The target is a cystatin domain-containing protein from Sinocyclocheilus grahami.

Target sequence: MSMPGGWSPVKPVTLEVIKICLEMRKQIEDNVENGSDSKVYIPLVYSSQIVNGTNYVVKVFLGGRDDGVCVHAKVHQALACSGGKLTLSGFQFPKTFGEPLNPF

Starting nanobody, numbered sequentially along the chain like the target: QVQLQESGGGLVQAGGSLRLSCAASGSLSNILGSGWYRQAPGKEREFVAAINNGGGTLYADSVKGRFTISRDNAKNTVYLQMNSLKPEDTAVYYCAVYVDEDTPARYWGQGTQVTVSS

In silico complex, binder last:
């Protein structure tokens, strides 16, 4: 488990992180222009940081031509006692498939 | 449904090489990417490498320059060429594929052991 303020190693997305990405899908897609006709939205890897709640940075593959395009999205999940609300707190787009996921 | 079978693991001396294979079968038309992950005893499963259907590749910093992911679409097989192996690379290596469905899904293989002796 990460120390508060520290970011975890980059890990494969869990079912919980996939669920978070799906709940935030519209907000994430509204902020990016995808060059693909298909609606590709594949969360790949993530890192997390325990703060007042949890911050997630997630690399999401969006498809497209050639080796495709990704977004690196930052989502804050509030503490459960505060309702556990999800907020899109930042993103980096466009990202290449091969760019490493670095917390921001 | 996708079934994955890893092979190619084993015992190797430090500085040696191994090539892992991951053969996929079943419903393959929706596969958009494949990857390799590893888990050492007492540690969380960590990312190693990924390749998408367009040929883009991604590597963890710890393996970049030593490992190469590739695929053979005719055989529905993804490979991980592991060179300059270190004892720290000792782990169970898992293959995964990512599919495009109503809900994004990921399928795992059962894993293959890689042991690097000093």
């Amino acid at each position: 488990m990460s120390m508060p303020g520290g970011w975890s190693p980059v890990k494969p997305v869990t079912l919980e992180v996939i669920k978070i990405c799906l709940e935030m899908r519209k907000q994430i897609e509204d902020n990016v222009e995808n060059g693909s006709d298909s609606k590709v939205y594949i969360p790949l890897v993530y890192s997390s940081q325990i703060v007042n709640g949890t911050n997630y940075v997630v690399k999401v593959f969006l498809g497209g031509r050639d080796d495709g395009v990704c977004v690196h999205a930052k989502v804050h999940q509030a503490l459960a006692c505060s309702g556990g609300k999800l907020t899109l707190s930042g993103f980096q787009f466009p990202k290449t498939f091969g760019e490493p996921l670095n917390p921001f | 449904q996708v079934q994955l079978q890893e092979s190619g693991g084993g015992l190797v001396q430090a500085g040696g090489s191994l090539r892992l294979s991951c053969a996929a079968s079943g419903s393959l038309s929706n596969i958009l990417g494949s990857g390799w992950y590893r888990q050492a005893p007492g540690k969380e499963r960590e990312f190693v490498a990924a390749i998408n259907n367009g040929g883009g590749t991604l590597y963890a910093d710890s393996v970049k320059g030593r490992f190469t992911i590739s695929r053979d679409n005719a055989k529905n097989t993804v490979y991980l060429q592991m060179n300059s192996l270190k004892p720290e690379d000792t782990a169970v290596y898992y293959c995964a594929v990512y599919v495009d469905e109503d809900t994004p899904a990921r399928y795992w293989g059962q894993g293959t052991q890689v042991t690097v002796s000093s």

All structures and binding effects here are computed estimates, and only experiments could confirm them.

## Step 1

A50L+T57Y+L58H+P104V is predicted to impair binding. In the starting design, CDR2 residues A50 and L58 rest on target F97, with L58 also reaching K59 and G98, while T57 only grazes that loop. P104 in CDR3 lies against target L22, Y41 and I42. The variant cannot be placed reliably, so its contacts are unknown. The starting design remains the current lead.

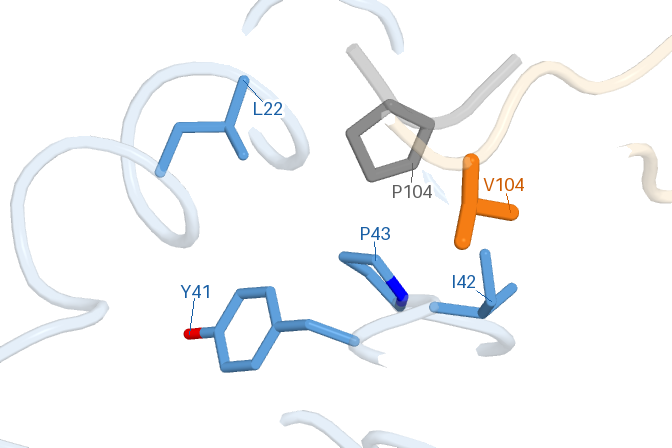
P104V overlaid on the earlier pose near target L22, Y41 and I42, with the old side chain gray, the new one orange and target residues blue. Here and below, any dashes link polar atoms that lie close in one sampled model; the description keeps to bonds found in a majority of the models.

## Step 2

Y98Q is expected to reduce affinity. The CDR3 tyrosine covers target I42 and L44, and the glutamine variant has no dependable pose. A flexible, polar amide is probably a poor substitute for a ring on these hydrophobic side chains.

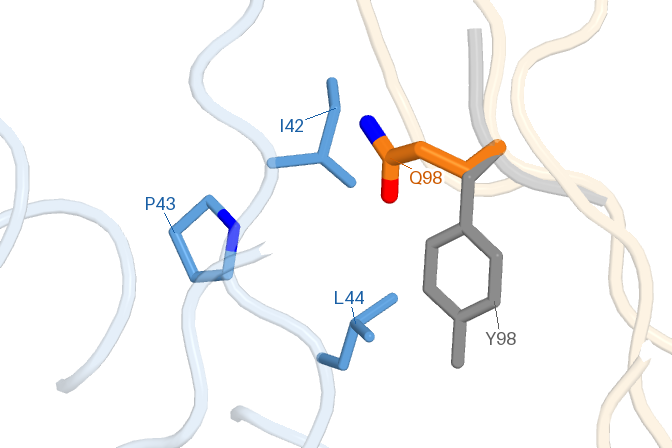
Y98Q overlaid on the earlier pose, beside target I42, P43 and L44.

## Step 3

With N53F+G54P+Y98H+V99A, the nanobody is predicted to bind more weakly. N53, G54 and V99 make only glancing contact with the target, whereas Y98 sits on target I42 and L44. No clear pose emerges. Losing the tyrosine may matter again, though proline could also distort CDR2.

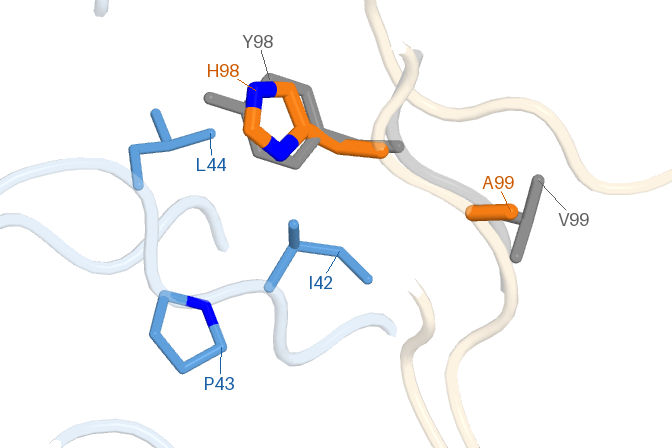
Y98H+V99A overlaid on the earlier pose, near target I42 and L44.

## Step 4

L32F+G54A+G56A+T57I is predicted to impair binding. L32 in CDR1 contacts target V40 and I42, and the three CDR2 residues skim the target around D67 and F97. All four side chains grow, so crowding is plausible, but the pose is too uncertain to tell.

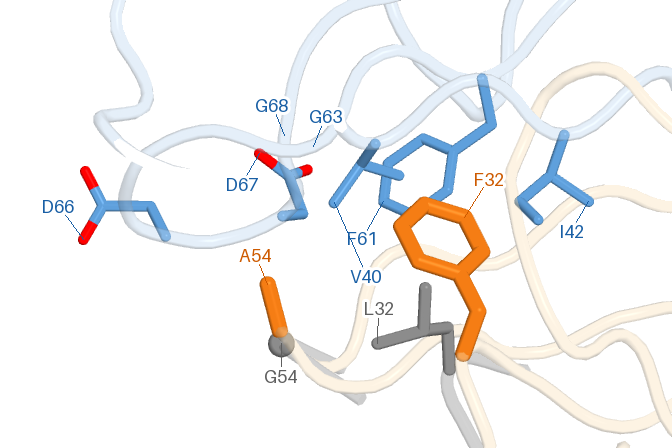
L32F+G54A overlaid on the earlier pose, near target V40, I42, D66 and D67.

## Step 5

G33I is expected to enhance affinity greatly. The CDR1 glycine has no stable contact, whereas isoleucine reaches target L44, F61 and F97. Its branched hydrocarbon side chain appears to fill vacant space against this hydrophobic patch. The framework also engages more: F47 gains a backbone hydrogen bond with target V10, and E44 settles against its salt-bridge partner, target K11. This variant becomes the current lead.

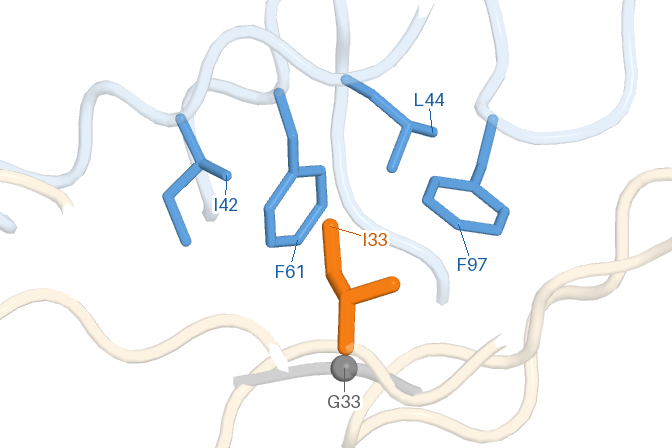
G33I among target I42, L44, F61 and F97.

## Step 6

G56S is predicted to bind much more weakly than the current lead. Where the CDR2 glycine only brushes target D67 and F97, serine contacts both and hydrogen-bonds to D67. However, binder F47 loses its backbone bond with target V10, N52 leaves target F61, and P104 leaves target L22. The local gain seems to cost fit across the wider interface, and the edit is dropped.

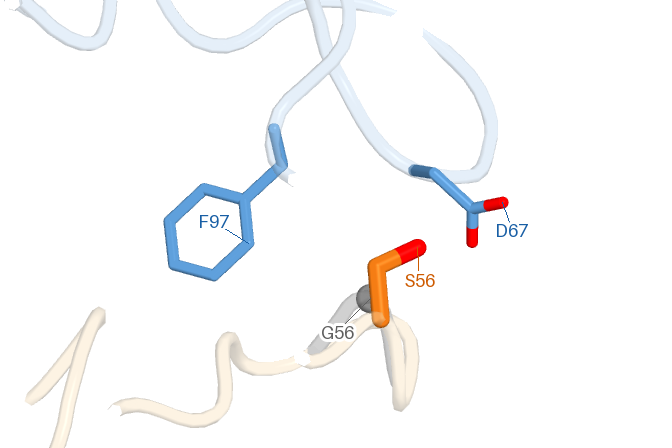
G56S beside target D67 and F97.

## Step 7

N52T+G56S+E101D+A105Y is predicted to improve binding. In CDR2, N52 touches target F61 and F97 and bonds to the backbone of D67. T52 gives up F61, keeps F97 and hydrogen-bonds to D67 itself. S56 and the backbone of G54 also bond to D67, surrounding the acidic residue with polar partners.

In CDR3, A105 has no steady contact, but tyrosine lies on target I18, I42 and P43 and bonds to the P43 backbone, using both its ring and its polarity. Position 101 makes no lasting contact either way. Since G56S is unfavorable alone, the gain depends on its companions, whose shares cannot be separated. All four edits enter the current lead.

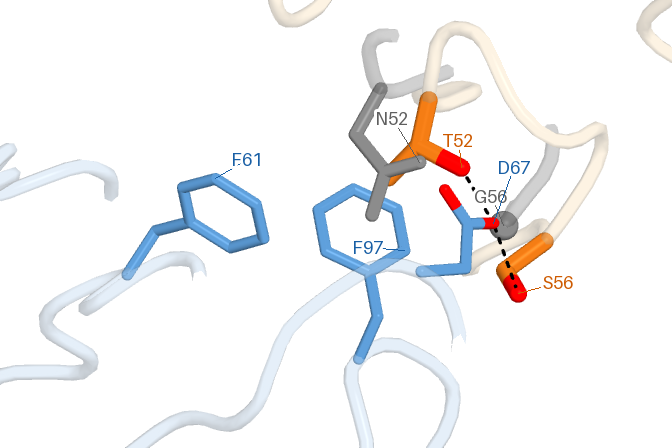
N52T+G56S near target F61, D67 and F97.

## Step 8

I33W is expected to reduce affinity sharply. Isoleucine fits against target L44, F61 and F97, while the tryptophan variant finds no reliable pose. Taken with step 5, this suggests a space that rewards a medium-sized hydrophobic side chain but cannot hold a bulky indole. I33 stays.

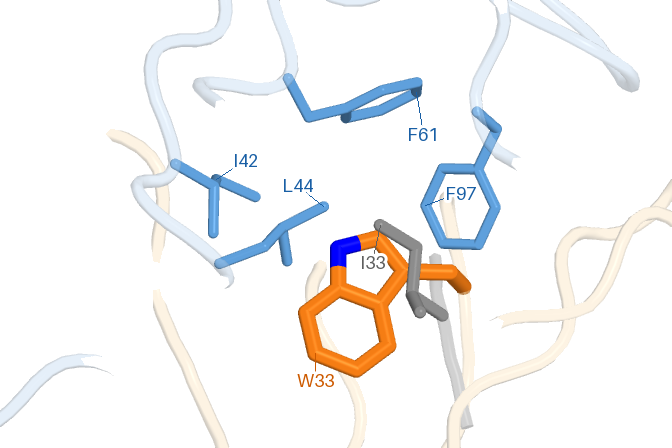
I33W with target I42, L44, F61 and F97.

## Step 9

N53G+G54N+L58Y+Y98D is predicted to impair binding severely. It alters G54, whose backbone bonds to target D67, the lightly engaged N53, and L58, which rests on target K59, F97 and G98. It also puts a charge where Y98 covers target I42 and L44. That is a plausible liability, but the variant's placement is too uncertain to confirm it.

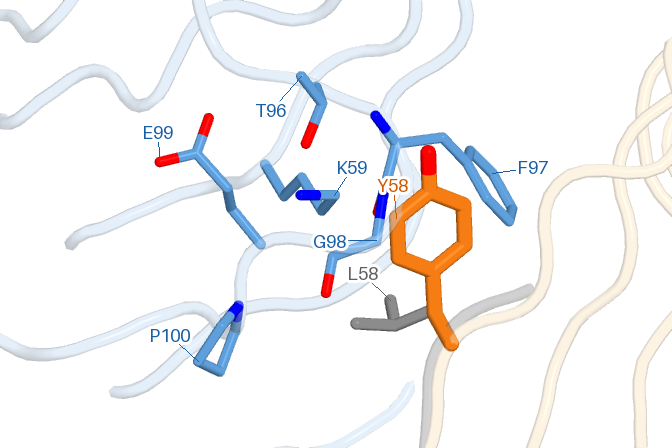
L58Y overlaid on the earlier pose, near target K59, F97 and G98.

## Step 10

The R106Q variant is predicted to bind more weakly. Both CDR3 residues hydrogen-bond to the backbone of target V13, but only arginine also lies against that valine. Its longer side chain seems to supply useful surface contact beyond the bond, and R106 is retained.

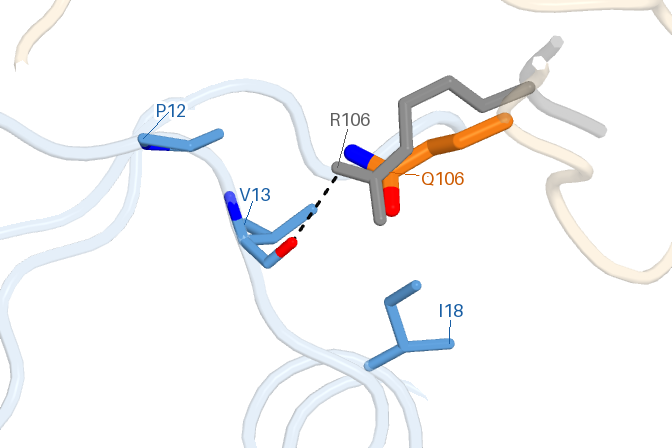
R106Q near target P12, V13 and I18.

## Step 11

G54A is expected to reduce affinity. Alanine touches target D67, but the backbone bonds to D67 from binder positions 54 and 56 both disappear, and T52 no longer presses against it. New contacts from binder D100 to target Y41 and I42 do not compensate. Glycine probably permits the loop shape that points the backbone toward the aspartate.

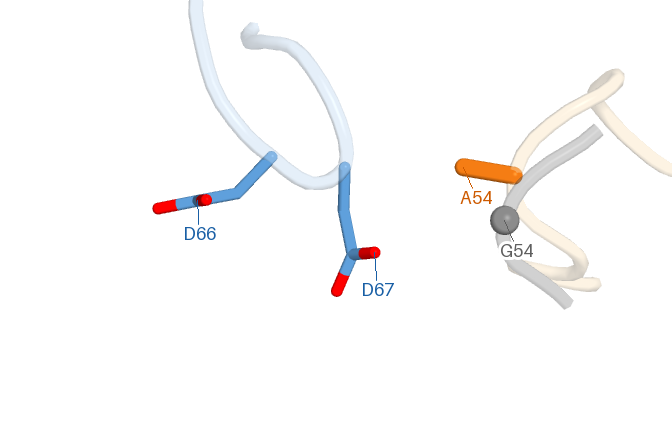
G54A beside target D66 and D67.

## Step 12

L32Y+T52L+Y105I+R106P is predicted to bind far more weakly. Y32 adds target I42 to the existing V40 contact, and L52 reaches target F61 but cannot make threonine's hydrogen bond to D67. I105 touches only target L15, giving up the tyrosine's hold on I18, I42 and P43, while P106 loses target V13. The added hydrophobic contacts apparently cannot offset these losses.

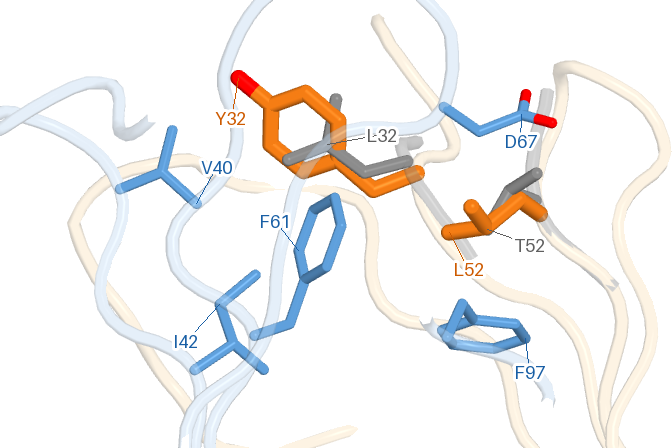
T52L+L32Y near target V40, I42, F61, D67 and F97.

## Step 13

T52R is predicted to impair binding greatly. Arginine might seem a natural partner for target D67, yet it forms no salt bridge. It replaces threonine's bond with bonds to the D66 and D67 backbone and reaches target F61. Elsewhere, binder Y98 gains a bond to target P43, but L32 leaves target V40, R45 leaves target P12, and F47 loses its backbone bond with target V10. The long side chain may shift the whole nanobody.

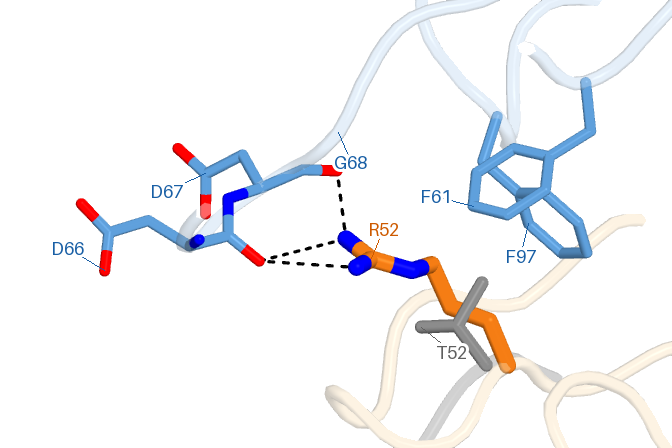
T52R among target F61, D66, D67 and F97.

## Step 14

V99T is expected to reduce affinity substantially. Valine and threonine have similar shapes, and both merely graze target I42, so local contacts do not explain the result. The losses are in the framework: E44 loosens against target K11, F47 loses its backbone bond with target V10, and W108 leaves target P12. Valine may help support the CDR3 conformation.

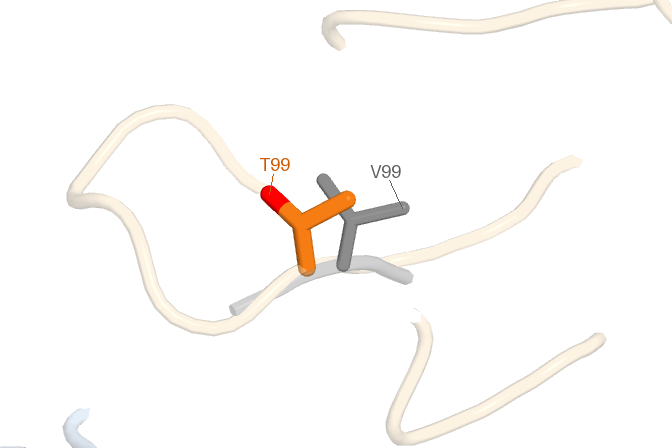
V99T, with no target residue close enough to be drawn.

## Step 15

With T52S+T57G+Y98I+Y105D, the nanobody is predicted to bind much more weakly. S52 preserves threonine's contacts with target D67 and F97, and position 57 stays peripheral. In CDR3, I98 keeps target I42 but loses L44, and D105 makes none of the tyrosine's contacts. The framework also loosens at target V10 and K11. Removing both rings from the hydrophobic surface is a likely cause, though neither edit is isolated here.

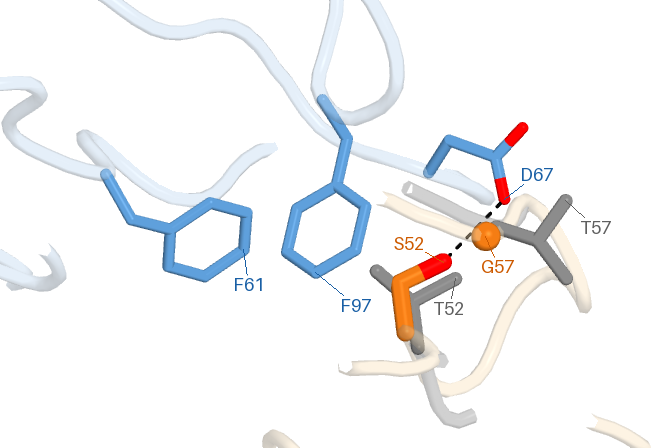
T52S+T57G near target F61, D67 and F97.

## Step 16

G54R+S56W+V99A+R106N is predicted to impair binding. R54 and W56 still touch the target, and W56 bonds to the backbone of target D66, but the hydrogen bonds to target D67 from binder positions 52, 54 and 56 all vanish. N106 loses arginine's bond to target V13, and A99 remains marginal. The larger CDR2 side chains probably disrupt the arrangement around D67.

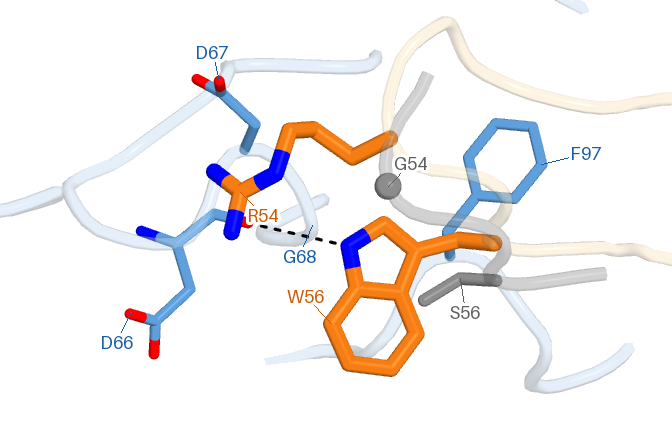
S56W+G54R near target D66, D67 and F97.

## Step 17

L32F+T52F+G55L+R106Y is expected to reduce affinity markedly. Rings replace L32, which contacts target V40, and T52 and R106, which bond to target D67 and V13. Leucine replaces a glycine at the edge of D67. With no trustworthy pose, the loss cannot be traced to one edit, although bulk at position 52 is also unfavorable in step 13.

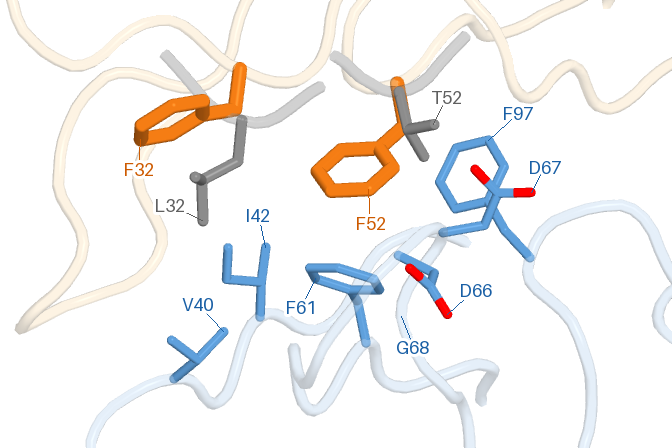
T52F+L32F overlaid on the earlier pose, near target V40, I42, D67 and F97.

## Step 18

S56N+T57I+Y98L+R106S is predicted to bind far more weakly. Besides the peripheral T57, it changes three established contacts: S56 with target D67 and F97, Y98 with target I42 and L44, and R106 with target V13. The variant has no well-defined pose, so which contacts survive is unknown.

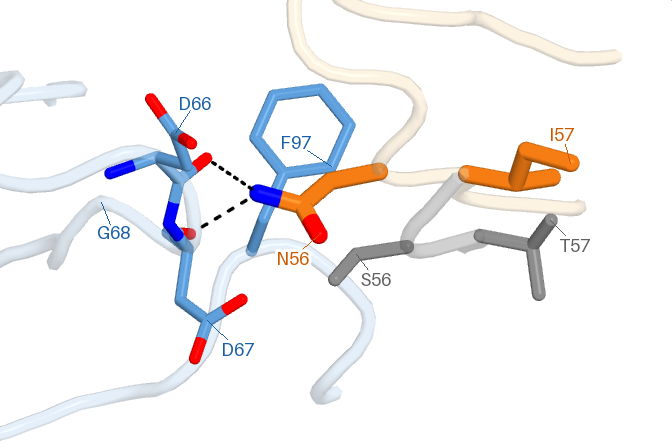
S56N+T57I overlaid on the earlier pose, near target D66, D67 and F97.

## Step 19

T52V+L58I+Y98H+R106P is predicted to impair binding strongly. V52 reaches target F61 but lacks the hydroxyl that bonds to D67. I58 loses target K59, H98 loses target L44, and P106 loses target V13. Binder P104 and Y105 gain contacts with target I18 and L15, respectively, but the framework loosens along target V10, K11 and P12. The current lead is unchanged.

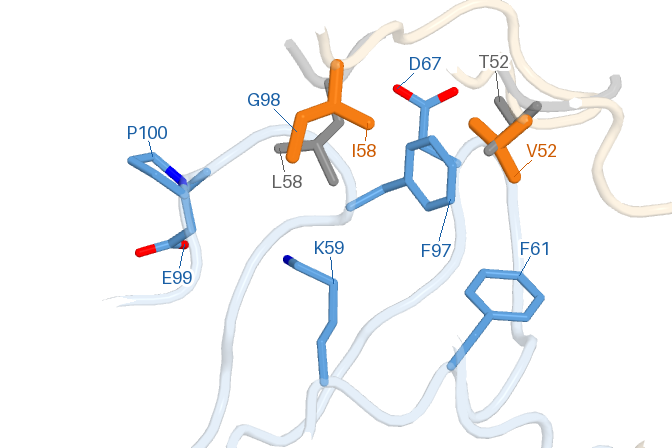
L58I+T52V near target K59, F61, D67, F97 and G98.

## The resulting design

The best design is the one from step 7, carrying G33I+N52T+G56S+E101D+A105Y. It is predicted to bind much more tightly than the starting nanobody, with a confidently modelled interface.

Final sequence: QVQLQESGGGLVQAGGSLRLSCAASGSLSNILISGWYRQAPGKEREFVAAITNGGSTLYADSVKGRFTISRDNAKNTVYLQMNSLKPEDTAVYYCAVYVDDDTPYRYWGQGTQVTVSS

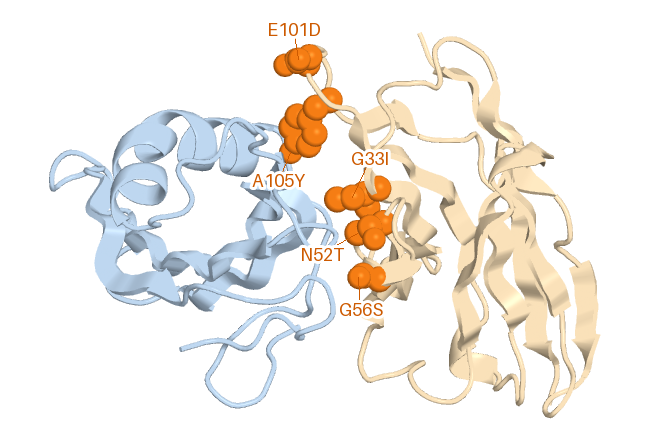
The whole final complex, with the target pale blue, the binder pale orange and side chains that differ from the start as orange spheres.

## What this target wants

The predictions favor hydrophobic cover for the target's strands and neighboring F97. Binder position 33 needs a medium-sized side chain such as isoleucine against target L44, F61 and F97, with A50 and L58 also covering F97. Tyrosine is favored at 98, on target I42 and L44, and the best design has another at 105, on target I18, I42 and P43.

Around target D67, the predictions favor small hydrogen-bonding residues: T52, G54 and S56 together, with serine supported only as part of the step 7 combination. At position 106, arginine offers both a backbone bond and surface contact with target V13.

The framework carries the rest, with Y37, E44, R45, F47 and W108 engaging target V10 through P12. The backbone bond between binder F47 and target V10 disappears in several of the variants with the largest predicted losses.

The changes to avoid, on these predictions, are tryptophan at 33, a long side chain at 52, replacing G54 or Y98, shortening R106, and making V99 polar. A new local contact is a poor guide on its own, because it can come at the expense of the fit elsewhere.